Target, Holliday junction resolvase: MTIFKFDIEPVAQGRPRATRVGDSIRMYDPKKTANFKTDLRMMAQIAARGKHYKLLDGGLDVSINVFRPIPKSWSRKKRIEAANGLILPTTKPDISNYIKSIEDALNGVLWHDDNATVDIHGKKRYAETGYLTVEIKKIEVSNNEQIGIYRSNQK
Starting binder, 80 residues: VEEAFEEEEEEELIEEYLYNVMRNLKKLKKRLKKLEKYMASNPDIDEDAAFEYKRLKKMIKYFEDFIRVLREALEKLRKR

Modelled complex:
Amino acid sequence: MTIFKFDIEPVAQGRPRATRVGDSIRMYDPKKTANFKTDLRMMAQIAARGKHYKLLDGGLDVSINVFRPIPKSWSRKKRIEAANGLILPTTKPDISNYIKSIEDALNGVLWHDDNATVDIHGKKRYAETGYLTVEIKKIEVSNNEQIGIYRSNQK
Amino acid sequence: VEEAFEEEEEEELIEEYLYNVMRNLKKLKKRLKKLEKYMASNPDIDEDAAFEYKRLKKMIKYFEDFIRVLREALEKLRKR
């Protein structure tokens, strides 16, 4: 199991935009989303190198935790409550859009391909500054006689 | 781990990594320069520009610190 912390304000997947190139329609990310993915990808390449991280084979269990900066406009009491987890971020962007942008940025960097992720967990919380964490572990699959006894024990 | 490179790391590998990091840093600095010119020409507060400015400054510092680490690793390898 490996945990990465990236000190970068999380940006969710924005709606793709369309442009015409010759006879084709091309889809591309909004500038803010594209910038975030580029920055995160490079931070992850640096961090993986620093940890001597080796890409895992097999099925992966991935946890993506997003920490949204607490608005400065909130009262001191409200900011303290948010920092302590008593106020949760129930406004857009959705956790699924954060997962999407982060997976896209880290594809081929922290795992071979997103399709290797068989378990995905996401959390959206407040913090004093924006950051995110990515936790990666290989799902251990038993090869012993227990698996051969009954198929329903495959989880 | 800040200085993660082991003594056995090939000099060529570190140099390649340093080149790639420096190239991306150059792109960030170029964008910051353009943004500073825009902000100087537009005295009214632009919240999107302020957010991008803060982000660029933070990312530039992050990569500059890492370049320092890589250069120190190269110096160690070259001294024997």

Every structure here is computed, and every statement about binding is read off those predictions; nothing was measured in a lab.

### Asn24→Tyr

Let's talk about Asn24→Tyr. It isn't predicted to change binding to the target, so the parent, which is still the starting design, stays as it is. Residue 24 sits in the binder's first helix. The swap trades a small polar side chain for a large aromatic one that keeps a polar hydroxyl, so on paper it offers more surface to bury. The trouble is that neither the parent nor the mutant gives a trustworthy picture of how the two proteins sit together. Without that, there are no contacts to compare, and the tie has to go unexplained.

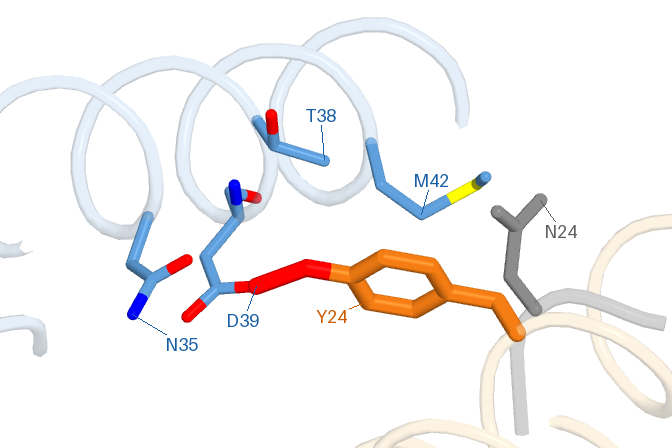
Close-up of Asn24→Tyr, with the old side chain in gray, the new one in orange and target residues Asn35, Thr38, Asp39 and Met42 in blue. Dashes in these pictures mark polar contacts in a single prediction; the description keeps to bonds found in a majority of the models.

### Phe63→Ile

The Phe63→Ile mutant looks like neither a better nor a worse binder than the parent, as far as the model can tell, and it isn't carried forward. Residue 63 is in the binder's second helix. Both side chains are greasy, but Phe has a flat aromatic ring, while Ile is smaller and branched. That is a real change in shape with the hydrophobic character kept. Whether residue 63 even faces the target can't be said yet, because the docked arrangement is uncertain before and after the swap.

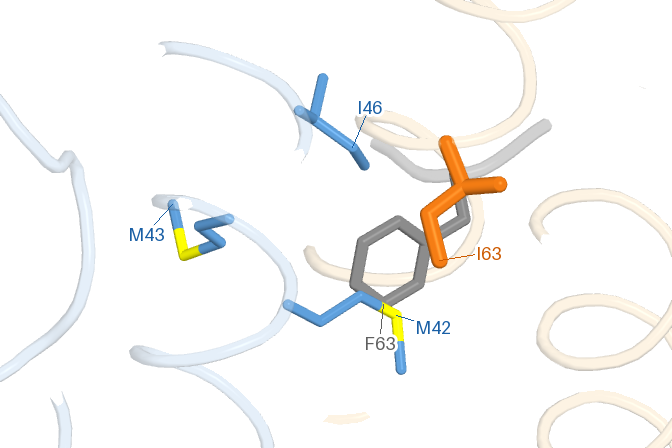
Close-up of Phe63→Ile, with target residues Met42, Met43 and Ile46.

### Ala4→Phe + Phe51→Trp + Phe63→Tyr

Predicted binding with Ala4→Phe + Phe51→Trp + Phe63→Tyr worsens, and the parent stays. Residue 4 is near the start of the first helix; 51 and 63 are both in the second. All three swaps add bulk: a methyl group becomes a ring, a ring becomes a double ring, and another ring gains a hydroxyl. The model places none of them reliably against the target, so there is no contact to point to. With three changes made at once, there is also no telling which one does the damage.

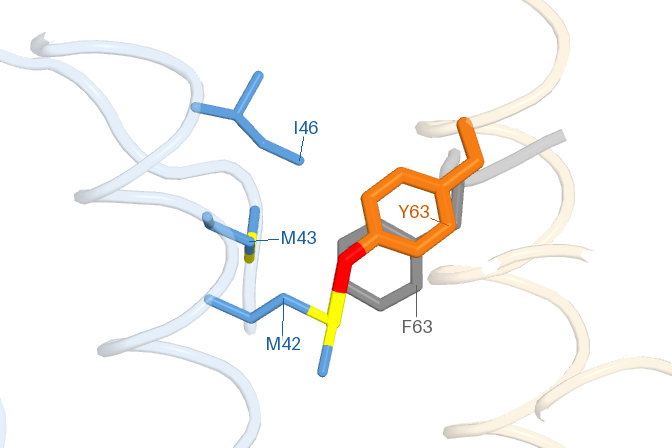
Close-up of the Phe63→Tyr swap from this mutant, with target residues Met42, Met43 and Ile46.

### Phe5→Tyr + Arg55→Ile + Met59→Gly

Let's talk about Phe5→Tyr + Arg55→Ile + Met59→Gly. The prediction is that it hurts binding to the target, so the parent is kept. Phe5→Tyr, in helix 1, is the mild one, adding a hydroxyl to a ring. The two in helix 2 are drastic: Arg55→Ile removes a positive charge, and Met59→Gly removes the side chain altogether. Glycine also tends to loosen helices in general. Still, the pose remains unreliable on both sides of the comparison, so the loss can't be traced to a contact or to any one of the three.

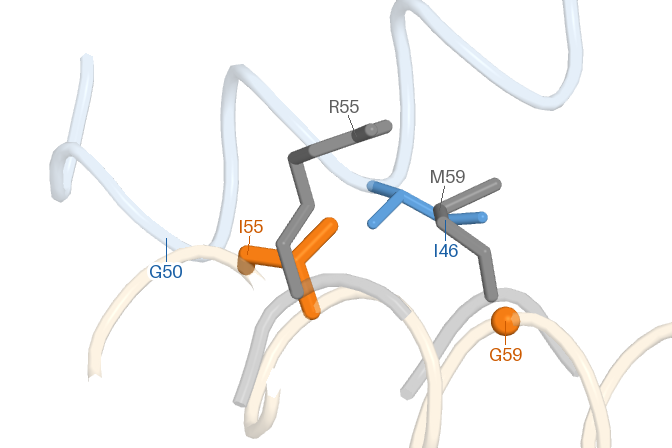
Close-up of Arg55→Ile and Met59→Gly, with the old binder laid onto the new pose and target residues Ile46 and Gly50 drawn.

### Asn24→Val

The Asn24→Val mutant looks like a worse binder than the parent in the predictions, and it is dropped. This is the helix 1 position from the first mutant, now given a compact hydrophobic side chain in place of a polar one. Val can't form side-chain hydrogen bonds, which Asn can. That is a fact about the residues, though, not an explanation: the model isn't sure where either version sits on the target, so the contacts say nothing about why this one drops.

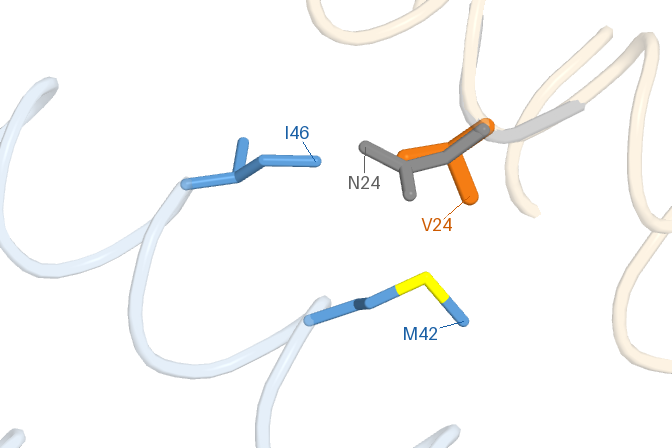
Close-up of Asn24→Val, with the old binder laid onto the new pose and target residues Met42 and Ile46 drawn.

### Asn24→Asp

Predicted binding with Asn24→Asp worsens too, and the parent carries on unchanged. Asn and Asp are nearly the same size and shape, so the main thing this swap does is add a negative charge in helix 1. That makes it a fairly clean test of charge at position 24, and the answer is unfavorable. What the charge might be meeting on the target is unknown at this point, since again there is no dependable pose to read.

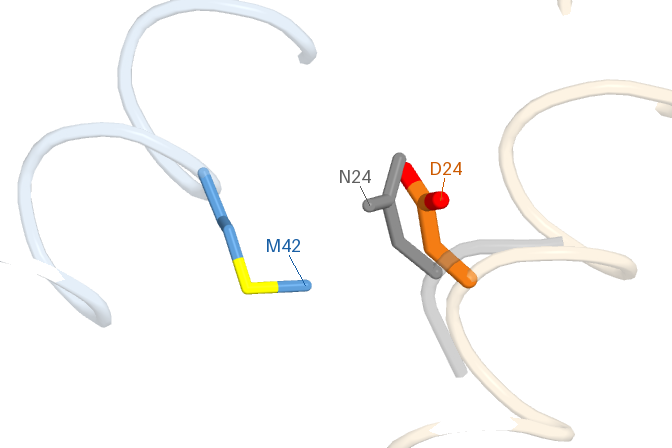
Close-up of Asn24→Asp, with the old binder laid onto the new pose and target residue Met42 drawn.

### Val21→Thr

Let's talk about Val21→Thr. It is predicted to help binding to the target by a large margin, and it becomes the new parent. Residue 21 is in helix 1, and the swap is close to equal in size, exchanging a methyl group for a hydroxyl. With it, the model settles on a definite arrangement of the two proteins, so contacts can be read from here on. Oddly, Thr21 has no lasting contact with the target itself. The interface therefore doesn't explain the gain, and any effect would have to be indirect.

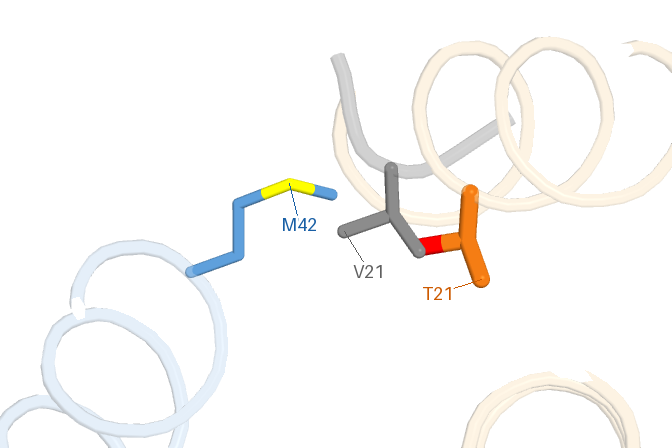
Close-up of Val21→Thr, with target residue Met42.

### Met59→Ala + Phe63→Val

The Met59→Ala + Phe63→Val mutant looks like a far worse binder than the parent, by prediction, and is set aside. In the parent, both helix 2 residues touch a target helix: Met59 lies against the target's Asp39 and Met43, and Phe63 against its Met42. Both swaps keep a hydrophobic side chain but shrink it, and the mutant no longer has a reliable pose. A likely reason is that too little greasy surface is left to cover the target's methionines. The two changes came together, so the blame can't be divided.

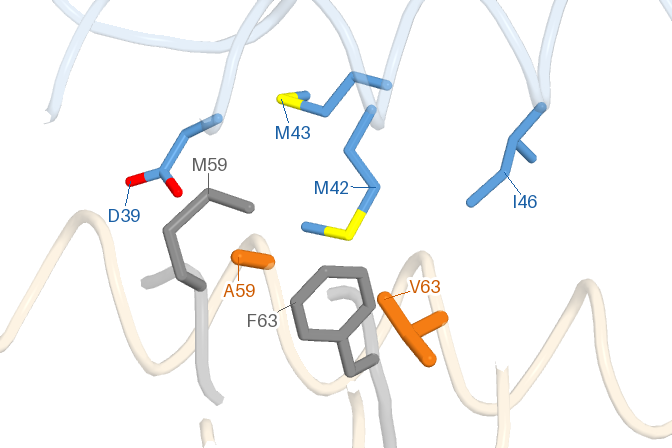
Close-up of Phe63→Val and Met59→Ala, with target residues Asp39, Met42, Met43 and Ile46.

### Phe5→Arg + Phe66→Tyr

Predicted binding with Phe5→Arg + Phe66→Tyr improves, and this mutant is the new parent. In helix 1, Phe5 only grazes the target's Arg49, and Arg5 makes no steady contact in its place. In helix 2, Phe66 rests against the target's Ile46, and Tyr66 does the same, presumably because the aromatic ring is still there. The binder also shifts on the target, and Lys58 no longer lies against the target's Asp7. None of this clearly accounts for the gain, and the two swaps aren't separated.

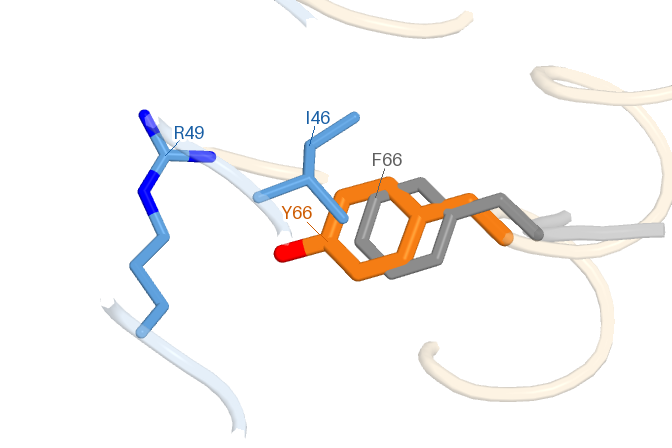
Close-up of Phe66→Tyr, with target residues Ile46 and Arg49.

### Phe51→Trp + Met59→Lys + Tyr62→Val

Let's talk about Phe51→Trp + Met59→Lys + Tyr62→Val. It is predicted to hurt binding to the target badly, and the parent stays. All three positions are in helix 2 and all are in use. The parent's Phe51 nestles among the target's Glu9, Val11 and Lys32, Met59 touches Asp39 and Met43, and Tyr62 covers Met43 and Ile46. The mutant has no dependable pose. Losing hydrophobic cover over Met43 may be part of it, as Lys is charged and Val is small, but the three effects can't be untangled.

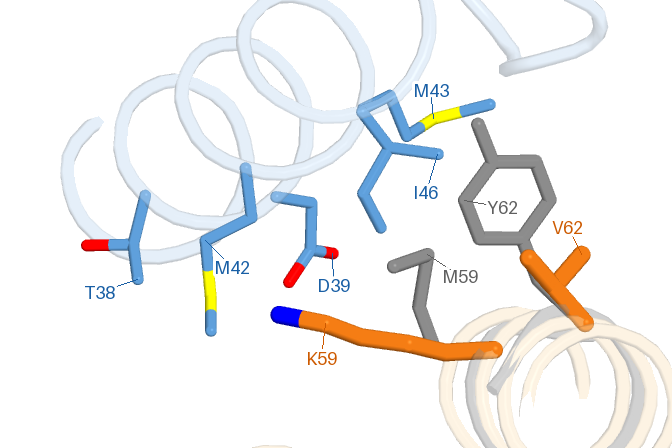
Close-up of Tyr62→Val and Met59→Lys, with the mutant laid onto the earlier design's pose and target residues Thr38, Asp39, Met42, Met43 and Ile46 drawn.

### Tyr17→Phe

The Tyr17→Phe mutant looks like a far worse binder than the parent, going by the model, and it isn't kept. The swap removes a single hydroxyl from a helix 1 residue. Tyr17 sits against the target's Arg49, and so does Phe17. The listed contact is the same before and after, so it gives no reason for a drop this large. It's a useful reminder that an intact contact doesn't guarantee an intact prediction.

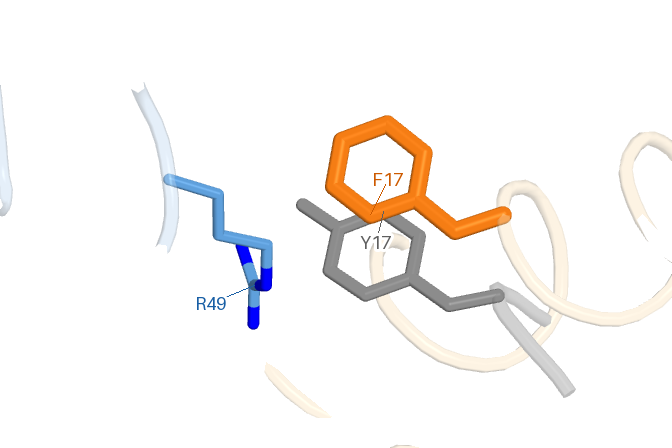
Close-up of Tyr17→Phe, with target residue Arg49.

### Arg55→Gln + Lys58→Met + Met59→Phe

Predicted binding with Arg55→Gln + Lys58→Met + Met59→Phe worsens sharply, and the parent is retained. In the parent, two of these helix 2 residues pair with target acids: Arg55 forms a salt bridge with Asp39 while also resting on Asn35, and Lys58 forms one with Asp7. Met59 touches Asp39 and Met43. Gln and Met carry no charge, so neither salt bridge can survive, which probably contributes to the loss of a reliable pose. Met59→Phe may matter as well; this mutant can't say.

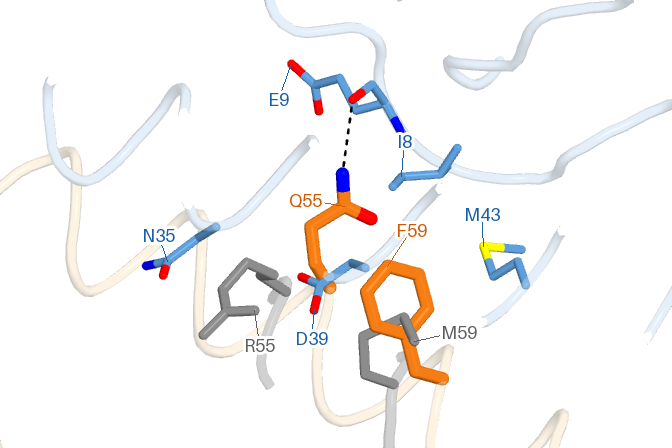
Close-up of Met59→Phe and Arg55→Gln, with target residues Ile8, Glu9, Asn35, Asp39 and Met43.

### Phe51→Leu + Lys58→Glu + Phe63→Met

Let's talk about Phe51→Leu + Lys58→Glu + Phe63→Met. The model expects it to hurt binding to the target severely, so the parent is unchanged. Again, all three are in helix 2. Phe51 sits among the target's Glu9, Val11 and Lys32, and Phe63 covers Met42 and Ile46. Both lose their rings but stay hydrophobic. Lys58, which pairs with the target's Asp7, has its charge reversed, and a negative Glu would be expected to repel that Asp. The pose is no longer reliable, though how much each swap contributes is open.

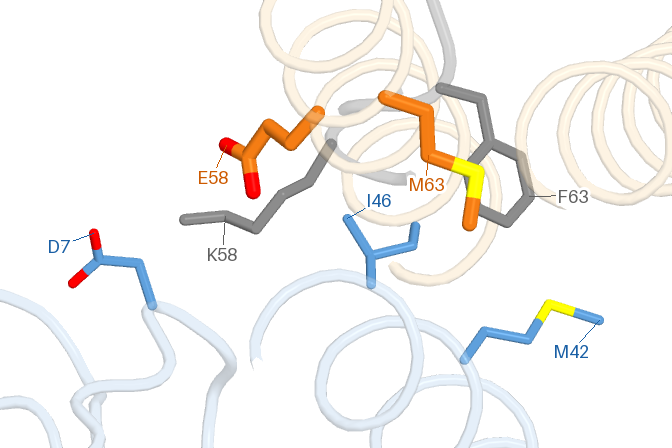
Close-up of Phe63→Met and Lys58→Glu, with target residues Asp7, Met42 and Ile46.

### Asn24→Tyr, on the current parent

The Asn24→Tyr mutant looks like a better binder than the parent, according to the predictions, and takes over as the new parent. This is the very first swap, now made in a background with a definite pose. Asn24 touches the target's Met42. Tyr24 keeps that contact, adds Thr38 and gains a hydrogen bond to Asp39. A larger side chain that is both aromatic and polar plausibly suits this mixed patch. Over in helix 2, Lys58 now also lies against the target's Asp7, and Met59 against Ile8.

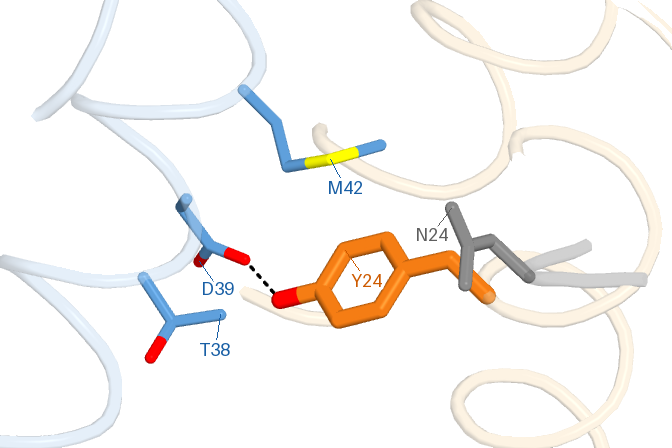
Close-up of Asn24→Tyr in the later parent, with target residues Thr38, Asp39 and Met42.

### Ile14→Thr

Predicted binding with Ile14→Thr worsens, and the parent stays. Ile14, in helix 1, has no lasting contact with the target. Thr14 does gain one, a hydrogen bond to the target's Arg49, and the binder's Glu10 picks up a salt bridge with the same Arg. Meanwhile Tyr66, in helix 2, loses its hydrogen bond to Arg49. On a simple tally of contacts this should look fine, so they don't explain the result. More polar contacts to one residue needn't mean a better predicted binder.

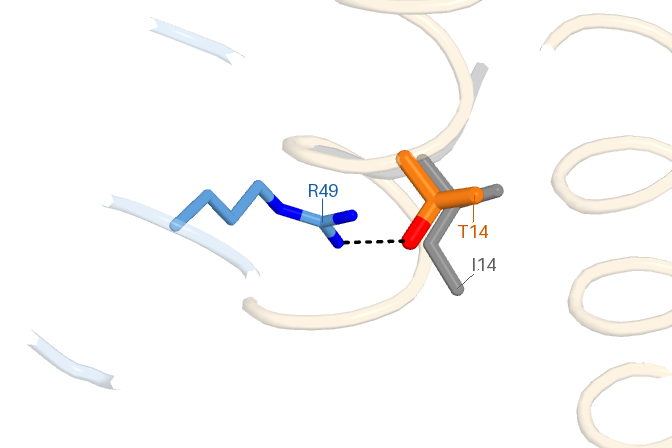
Close-up of Ile14→Thr, with target residue Arg49.

### Leu13→Asn + Tyr17→Phe + Leu70→Phe

Let's talk about Leu13→Asn + Tyr17→Phe + Leu70→Phe. It is predicted to help binding to the target, and it becomes the new parent. Leu13 (helix 1) and Leu70 (helix 2) make no steady contact beforehand. Asn13 gains a hydrogen bond to the target's Arg49, and Phe70 lies against Ile46 and Arg49. Phe17 now reaches Gln45 and Ile46 as well as Arg49. In exchange, Tyr62 gives up Ile46 and Tyr66 loses its hydrogen bond to Arg49. The added aromatic cover probably helps, but the trio can't be split, and Tyr17→Phe fared badly alone in an earlier parent.

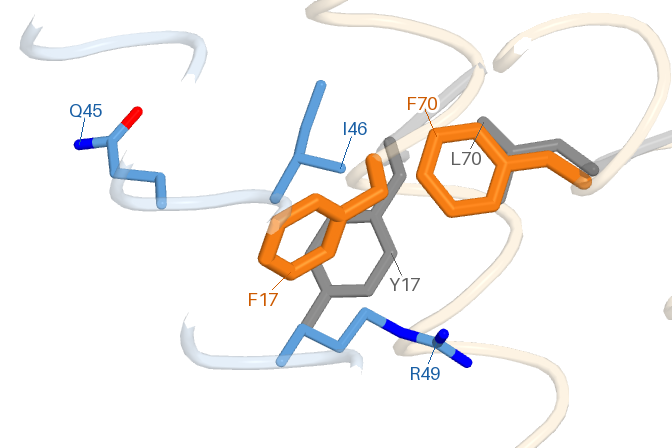
Close-up of Tyr17→Phe and Leu70→Phe, with target residues Gln45, Ile46 and Arg49.

### Asp65→Gly

The Asp65→Gly mutant looks like neither a better nor a worse binder than the parent in the model's view, and it isn't carried forward. Residue 65 is in helix 2 and has no steady contact with the target as Asp or as Gly. The swap removes a negative charge and a side chain, but neither was doing anything visible at the interface, which fits the flat result.

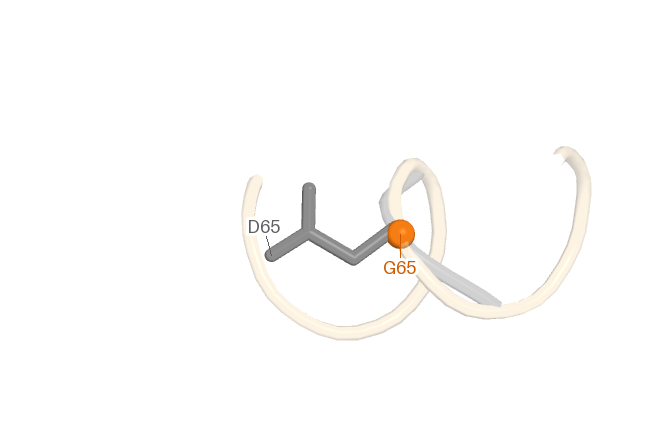
Close-up of Asp65→Gly, where no target residue is close enough to be drawn.

### Where it ends up

The overall best is the mutant with Leu13→Asn + Tyr17→Phe + Leu70→Phe on top of the earlier gains. It is predicted to bind far better than the starting design, with a confidently modelled interface.

Final design: VEEAREEEEEEENIEEFLYNTMRYLKKLKKRLKKLEKYMASNPDIDEDAAFEYKRLKKMIKYFEDYIRVFREALEKLRKR

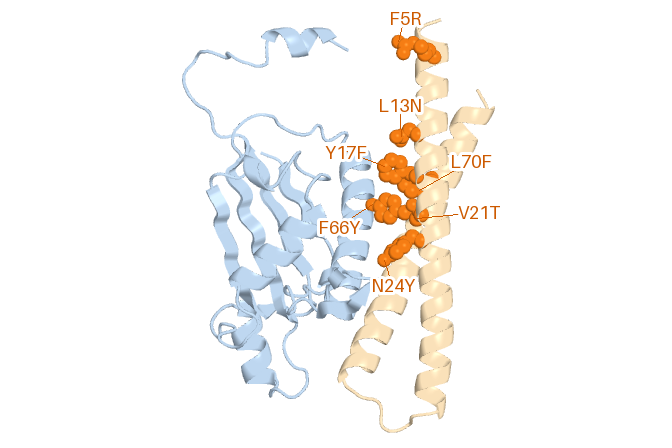
The whole final complex, with the target in pale blue, the binder in pale orange, and the side chains that differ from the start shown as orange spheres.

### What this target wants from a binder

The predictions favor a hydrophobic, largely aromatic stripe along the binder, flanked by positive charges. In helix 2, Phe51, Met59, Tyr62, Phe63, Tyr66 and Phe70 cover the target's Val11, Met42, Met43 and Ile46 and their neighbors. Keep large hydrophobic or aromatic side chains there. Every mutant that altered Phe51, Met59 or Tyr62 scored as a weaker predicted binder, but always with other swaps alongside, so the evidence is for the group. Phe63 is less clear-cut: Ile alone made no difference in the starting design, before there was a pose to judge it by.

The target's acids want positive partners. Arg55 pairs with Asp39, Lys58 with Asp7 and Lys54 with Glu9. Avoid neutral or negative replacements at 55 and 58; those did poorly, though again only in combinations. Lys54 was never varied, so its case rests on the contact alone.

In helix 1, position 24 is the best-tested spot. Tyr is favored once the pose is defined, while Val and Asp both looked worse in the starting design. A side chain with both a ring and a polar group fits the patch around Thr38, Asp39 and Met42, and a negative charge near Asp39 is best avoided. Around Arg49, Asn13, Phe17 and Phe70 work as a set; don't assume that Phe17 helps by itself.

Finally, leave room for what contacts can't show. Val21→Thr brought a large predicted gain without touching the target, and Ile14→Thr added polar contacts and still lost ground. Contacts are a good guide to which positions to protect, and a weaker one to which swap will come out ahead.